Mutations in a minibinder against peptide-methionine (R)-S-oxide reductase

The binder covers a surface of strands and neighboring loops on peptide-methionine (R)-S-oxide reductase from jawed vertebrates. All structures and binding outcomes here are computed predictions, not measurements.

Target sequence: MRCSPRGPPFLYTLLSCSVITLFLLSGTCRSKKTWPKTFPEEELRKRLTPMQYHVTQQKGTESAFTGKYVDNKEEGTYHCVVCGAPLFMSEKKFDSGSGWPSFFDLINKDAIAQTDDFSYGMHRVETTCSQCGAHLGHLFDDGPRPTKKRYCINSASLSFQPKNSATEEVEASGAAGQSSTSKNEEL

Starting design, a 68-residue minibinder: ELFFFFLFLNLGPKGYEYYYEYEYYKRRYKSREDREFFRQFERLMRLAQQDPDALEPAIALFNRYRRR

A model of the two together, with the target as the first chain:
């Protein structure tokens, strides 16, 4: 909303700006995205660690080289820690030397949302989970070929599903055998 | 300064490499643009002392400089 309204030219309007001030103080000048998945703050504070909450909900950054996925070489899929959406495949991970997990491509093109970030006197591109809006990190153009992209992501925004563990867990949760008609078993 | 060097050590093993490269380029810059880069980089590194979120943009700025 514009912050210089052209109301009636009465002195009372100029002297009585409390309603306009309340709108401005409420932050109505900033657009706010709505996300397909939302979670109550109380739930997030209970299930997320303080670092996970700080990074995903408060746009924080974990300290360099402290994240559990910085040096992870295991095959599997990285998911949003907040909503579980798939974000990156391990095959797209590379060693950037930056101190944060780095990926040169997404699991799919719809996995993240991008927002311009002008903080610190710089232009960066913030990356967020497209499903729940959790802050992930930033996108840079100094990555390796073929994409030349570097998705610089906080470990605190990610959970990891190992390839072998994911396969075994899916089959186990599927309630086993396919040979009996007395149980509803499907593939 | 010694305190400024300490900020690089918070980057773990790579911090020493960043500091060494920073010193190398700082001693050899020739242009006004390079001077402005070092001012911005140093400001962000010092800010990272109180605001860890400033460290990633500082590193990104340095990487852009050394790729020139």
């Amino acid at each position: 909303m514009r912050c210089s309204p052209r109301g009636p030219p009465f002195l009372y309007t100029l002297l009585s700006c409390s309603v306009i001030t309340l709108f401005l103080l409420s932050g109505t000048c900033r657009s706010k995205k709505t996300w397909p998945k939302t979670f109550p703050e109380e739930e997030l504070r209970k299930r997320l660690t303080p670092m996970q909450y700080h990074v995903t909900q408060q746009k924080g950054t974990e300290s360099a080289f402290t994240g559990k996925y910085v040096d992870n070489k295991e095959e599997g899929t990285y998911h949003c820690v907040v909503c579980g959406a798939p974000l990156f495949m391990s095959e797209k991970k590379f060693d950037s030397g930056s101190g944060w997990p780095s990926f040169f491509d997404l699991i799919n093109k719809d996995a993240i949302a991008q927002t311009d970030d002008f903080s610190y006197g710089m232009h960066r591109v913030e990356t967020t989970c497209s499903q729940c809006g959790a802050h992930l990190g930033h996108l840079f153009d100094d990555g390796p070929r073929p994409t030349k992209k570097r998705y610089c992501i906080n470990s605190a925004s990610l959970s990891f599903q190992p390839k072998n563990s994911a396969t075994e867990e899916v089959e186990a949760s599927g309630a086993a055998g396919q040979s009996s008609t007395s149980k509803n078993e499907e593939l | 300064e010694l305190f400024f060097f300490f900020l690089f050590l918070n980057l773990g093993p790579k911090g020493y490499e960043y500091y060494y490269e920073y010193e190398y380029y700082k001693r050899r810059y020739k242009s006004r643009e390079d001077r402005e880069f070092f001012r911005q980089f140093e400001r962000l590194m010092r800010l990272a002392q109180q605001d860890p979120d400033a460290l990633e943009p500082a590193i990104a700025l340095f990487n852009r400089y050394r790729r020139r």

The target's strands contribute R124, H138 and F140, and its loops contribute T61, F65, W100, Y120, M122 and D142, among others. The binder faces them mainly with helix 4. Each mutant is made from, and compared with, the working design, which is the best design up to that point.

1. After mutation of D to A at position 53, predicted binding is far better than that of the starting design. In helix 4, D53 hydrogen-bonds to the backbone of target T61, whereas alanine simply rests against that residue. Binder N63 gains a hydrogen bond to target D142, and binder I59 loses contact with target W100. A small, uncharged side chain probably seats the helix better than a carboxylate, which is costly to shield from water. The mutant becomes the working design.

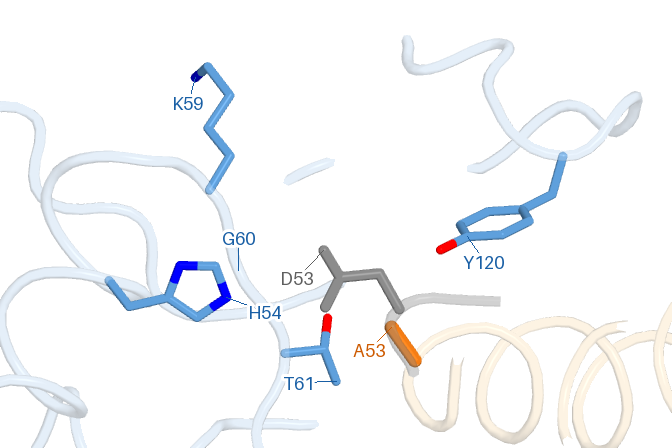
D to A at position 53 near target T61 and Y120, with the old side chain gray, the new one orange and target residues blue. Throughout, dashed lines are the polar contacts of just the one model drawn; a bond that most other predictions lack is treated as absent in the text.

2. Mutating E to P at position 56 is predicted to weaken binding greatly. In the working design, E56 of helix 4 forms a salt bridge with target R124, hydrogen-bonds to H138 and lies against W100, F140 and C152. The mutant has no reliable docked position. Proline can make neither polar interaction and may also distort the helix. E56 stays.

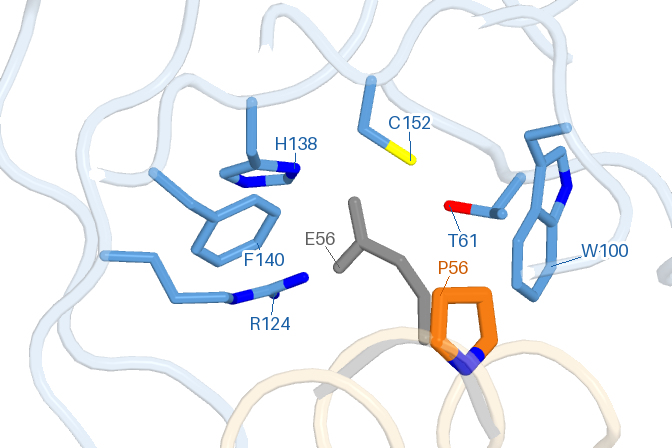
E to P at position 56, overlaid on the working design's pose, with target W100, R124, H138 and F140.

3. With E to N at position 56, the binder is expected to bind much less tightly, and its placement becomes uncertain. Asparagine can form hydrogen bonds, but it is neutral and shorter than glutamate, so it probably cannot replace the links to target R124 and H138. The mutation is dropped.

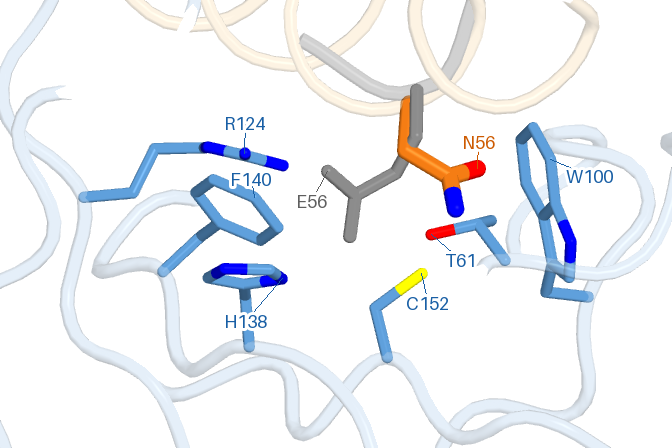
E to N at position 56, overlaid on the working design's pose, with target R124 and H138.

4. Predicted binding after D to Y at position 51 is far worse than that of the working design. D51, in the loop before helix 4, touches target Y120 and hydrogen-bonds to it. With tyrosine, no dependable complex emerges. The ring may be too large for a spot where a short hydrogen-bond acceptor fits, and D51 is retained.

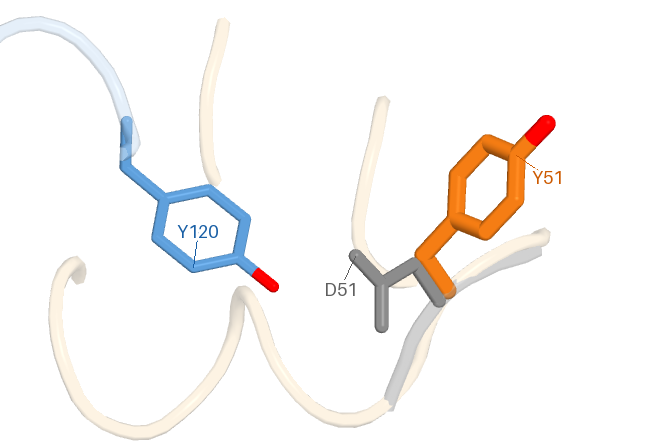
D to Y at position 51, overlaid on the working design's pose, with target Y120.

5. Mutating E to T at position 56 sharply weakens predicted binding and leaves the docking unresolved. Threonine is short, branched and uncharged. Like proline and asparagine, it presumably lacks both the reach and the charge to pair with target R124. It is not kept.

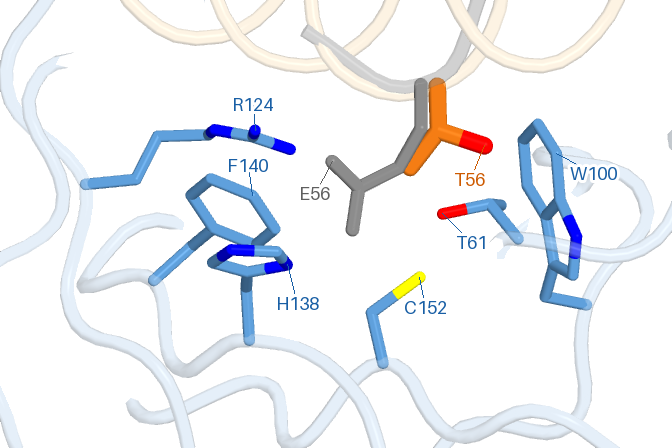
E to T at position 56, overlaid on the working design's pose, with target R124, H138 and F140.

6. Following P to A at position 57, the binder is expected to bind more tightly. P57 of helix 4 contacts target Y120, M122 and R124, and alanine keeps Y120 and R124. Binder P52 now meets target T61 and E62, and binder A53 meets Y120, while binder L47 leaves it. Alanine restores a backbone amide hydrogen and favors a helix, which may let this segment settle better. The mutation is carried forward.

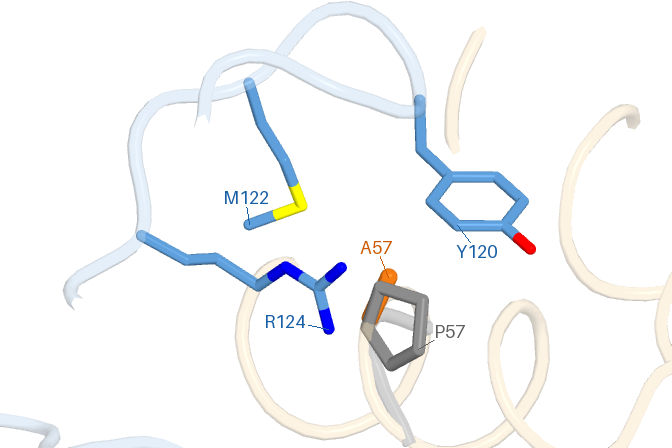
P to A at position 57, with target Y120, M122 and R124.

7. With L to A at position 61, modelled binding is far worse than that of the working design. L61 of helix 4 lies against target M122, and the mutant cannot be placed with confidence. A methyl group is probably too short to maintain this hydrophobic contact, so leucine stays.

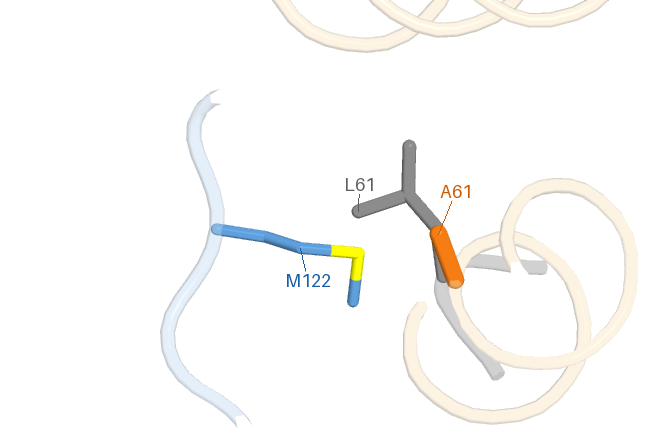
L to A at position 61, overlaid on the working design's pose, with target M122.

8. Mutating A to W at position 54 is predicted to weaken binding severely. A54, early in helix 4, sits against target Y120. The tryptophan mutant finds no well-defined binding mode, which suggests that there is no room for an indole ring. It is set aside.

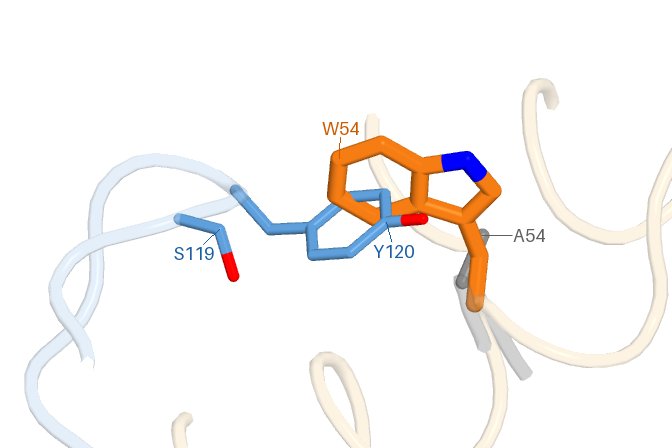
A to W at position 54, overlaid on the working design's pose, with target S119 and Y120.

9. After L replaces A at position 53, the binder is expected to bind less tightly. Leucine keeps alanine's contact with target Y120 and adds one with R124. Binder L47 returns to Y120, but binder D51 no longer rests against it. The extra bulk may disturb the fit around this tyrosine, outweighing the added contacts. Alanine is retained.

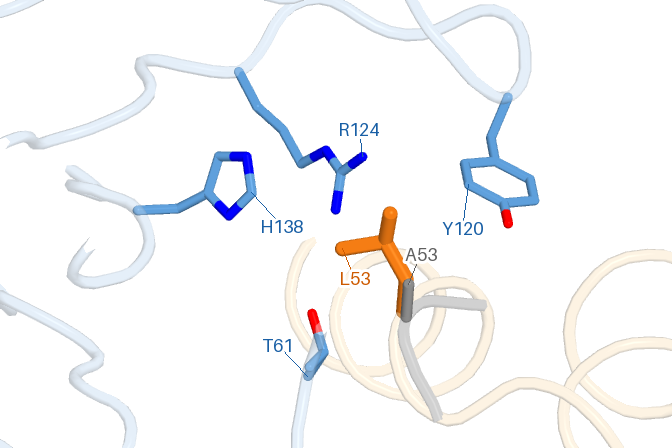
A to L at position 53, with target T61, Y120, R124 and H138.

10. Predicted binding after A to W at position 53 is far worse than that of the working design. Where alanine fits against target Y120, tryptophan yields no trustworthy complex. The penalty grows from leucine to tryptophan, consistent with a tight space. A53 again stays.

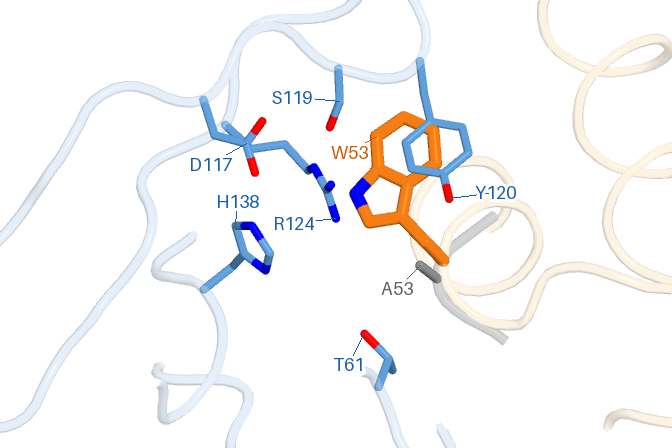
A to W at position 53, overlaid on the working design's pose, with target T61, Y120 and R124.

11. Mutating E to Q at position 56 greatly weakens predicted binding. The binder shifts on the target, and glutamine only grazes Y120, keeping none of glutamate's contacts, including those with R124 and H138. Binder K14 also loses target G97. Because glutamine is about as long as glutamate, the result points to the negative charge as what the other replacements also lack. E56 remains.

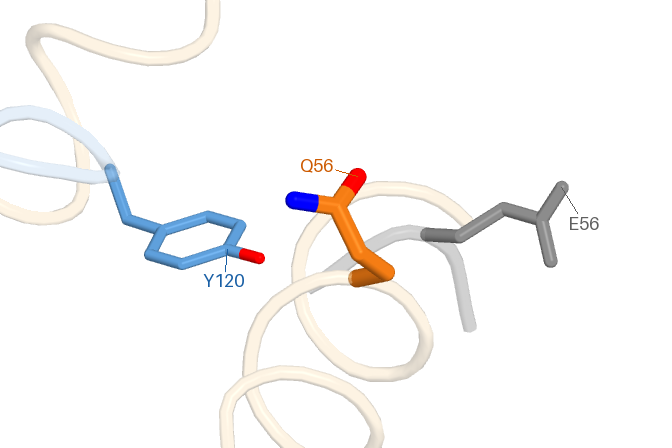
E to Q at position 56, with the previous binder overlaid on the mutant's pose and target Y120 shown.

12. With L to K at position 61, the binder is expected to bind much less tightly, and no convincing docked arrangement is found. Lysine is long enough to reach target M122 but brings a charge to a nonpolar contact. Together with the alanine mutant, this suggests a need for both size and hydrophobicity. L61 is kept.

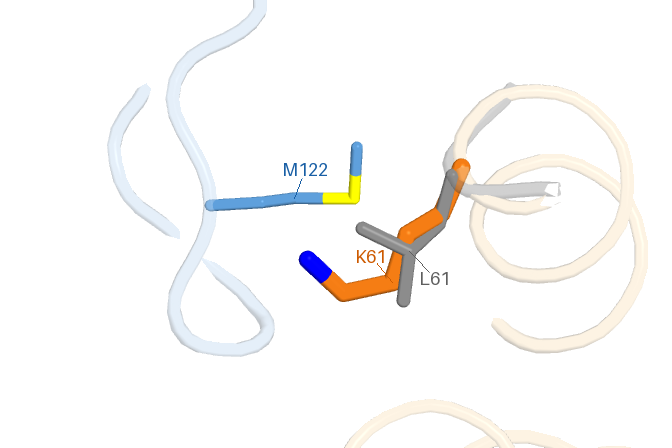
L to K at position 61, overlaid on the working design's pose, with target M122.

13. Modelled binding after L to F at position 44 is far worse than that of the working design. L44 reaches target Y120 from helix 3, whereas the mutant's position on the target is uncertain. Phenylalanine is also hydrophobic, so its larger, rigid shape is the likely difficulty. Leucine stays.

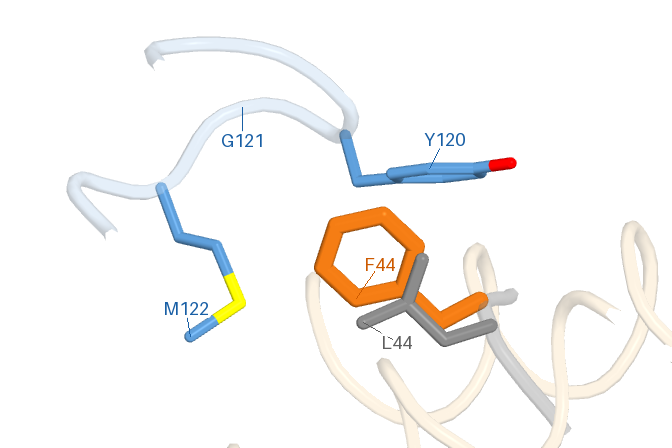
L to F at position 44, overlaid on the working design's pose, with target Y120, G121 and M122.

14. Mutating R to Q at position 64 leaves predicted binding about unchanged. R64 of helix 4 hydrogen-bonds to the backbone of target H123, while glutamine has no consistent partner. Binder R67 gains contact with target D141, binder D51 no longer lies against target Y120, and binder A57 loses target R124. The hydrogen bond to H123 appears dispensable, but with no gain the working design keeps R64.

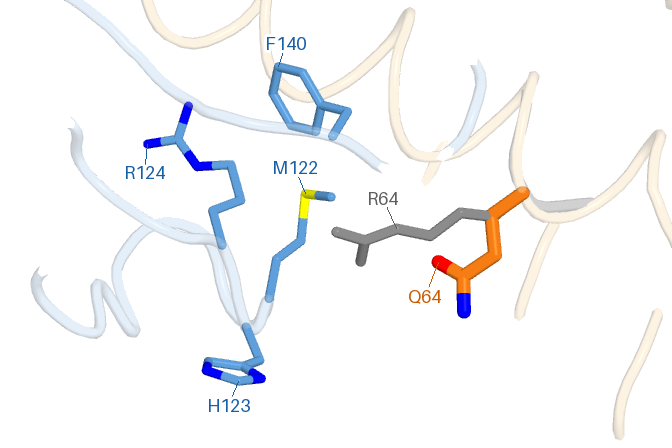
R to Q at position 64, with target M122, H123, R124 and F140.

15. Following P to R at position 13, the binder is expected to bind about as tightly as the working design. This loop residue trades proline's contact with target F65 for a salt bridge with target D71. The two interactions may be of similar value, as exposed salt bridges often add little. The mutation is not adopted.

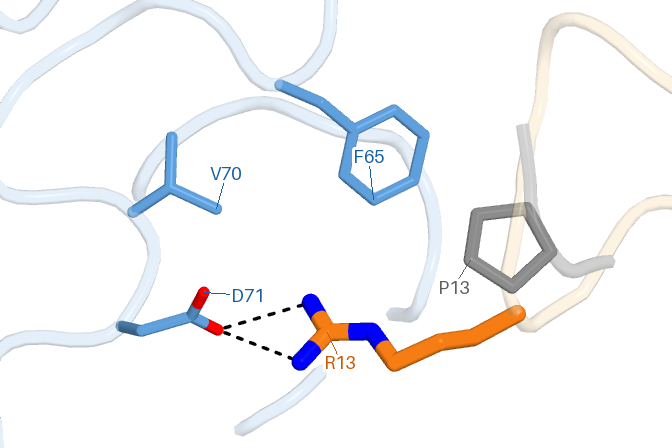
P to R at position 13, with target F65, V70 and D71.

16. After N to Q at position 10, predicted binding is better than that of the working design. N10 in helix 1 has no persistent target contact, and glutamine only brushes target F65, so the contacts do not explain the gain. Glutamine's greater helix propensity may contribute. The mutation is kept.

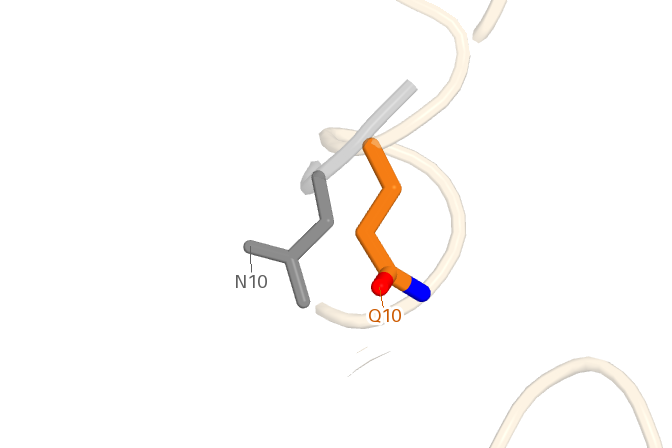
N to Q at position 10, with no target residue close enough to be drawn.

The best design overall combines D to A at position 53, P to A at position 57 and N to Q at position 10. It is predicted to bind far better than the starting design, with a confidently modelled interface.

Final design: ELFFFFLFLQLGPKGYEYYYEYEYYKRRYKSREDREFFRQFERLMRLAQQDPAALEAAIALFNRYRRR

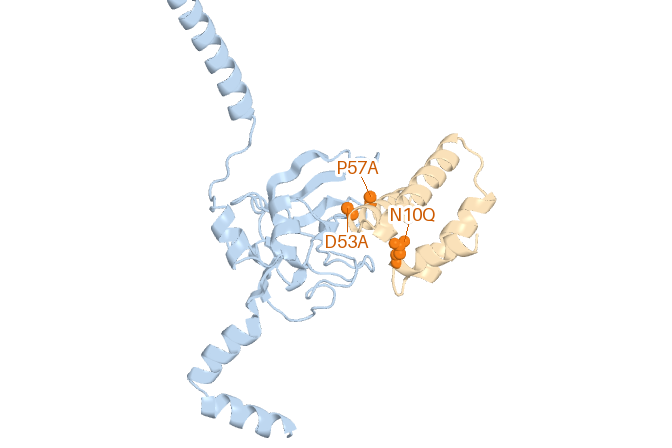
The whole final complex, with the target pale blue, the binder pale orange and side chains that differ from the start as orange spheres.

The predictions favor a binder that anchors helix 4 with glutamate at position 56, paired with target R124 and H138 and lying against W100, F140 and C152. They also favor a close fit around target Y120, made by alanines at binder positions 53, 54 and 57, leucine at 44 and a hydrogen-bonding aspartate at 51. Target M122 is best served by a sizeable nonpolar side chain, leucine, at binder position 61.

Toward the edges, binder N63 and R67 make polar contacts with target D142 and D141, though neither position is tested by mutation. Positions 13 and 64 each tolerate the one replacement tried, and glutamine is preferred to asparagine at 10. The changes to avoid, on these predictions, are removing the charge at 56, shrinking or charging 61, keeping aspartate at 53 or proline at 57, and placing bulkier side chains at 44, 51, 53 or 54 around target Y120.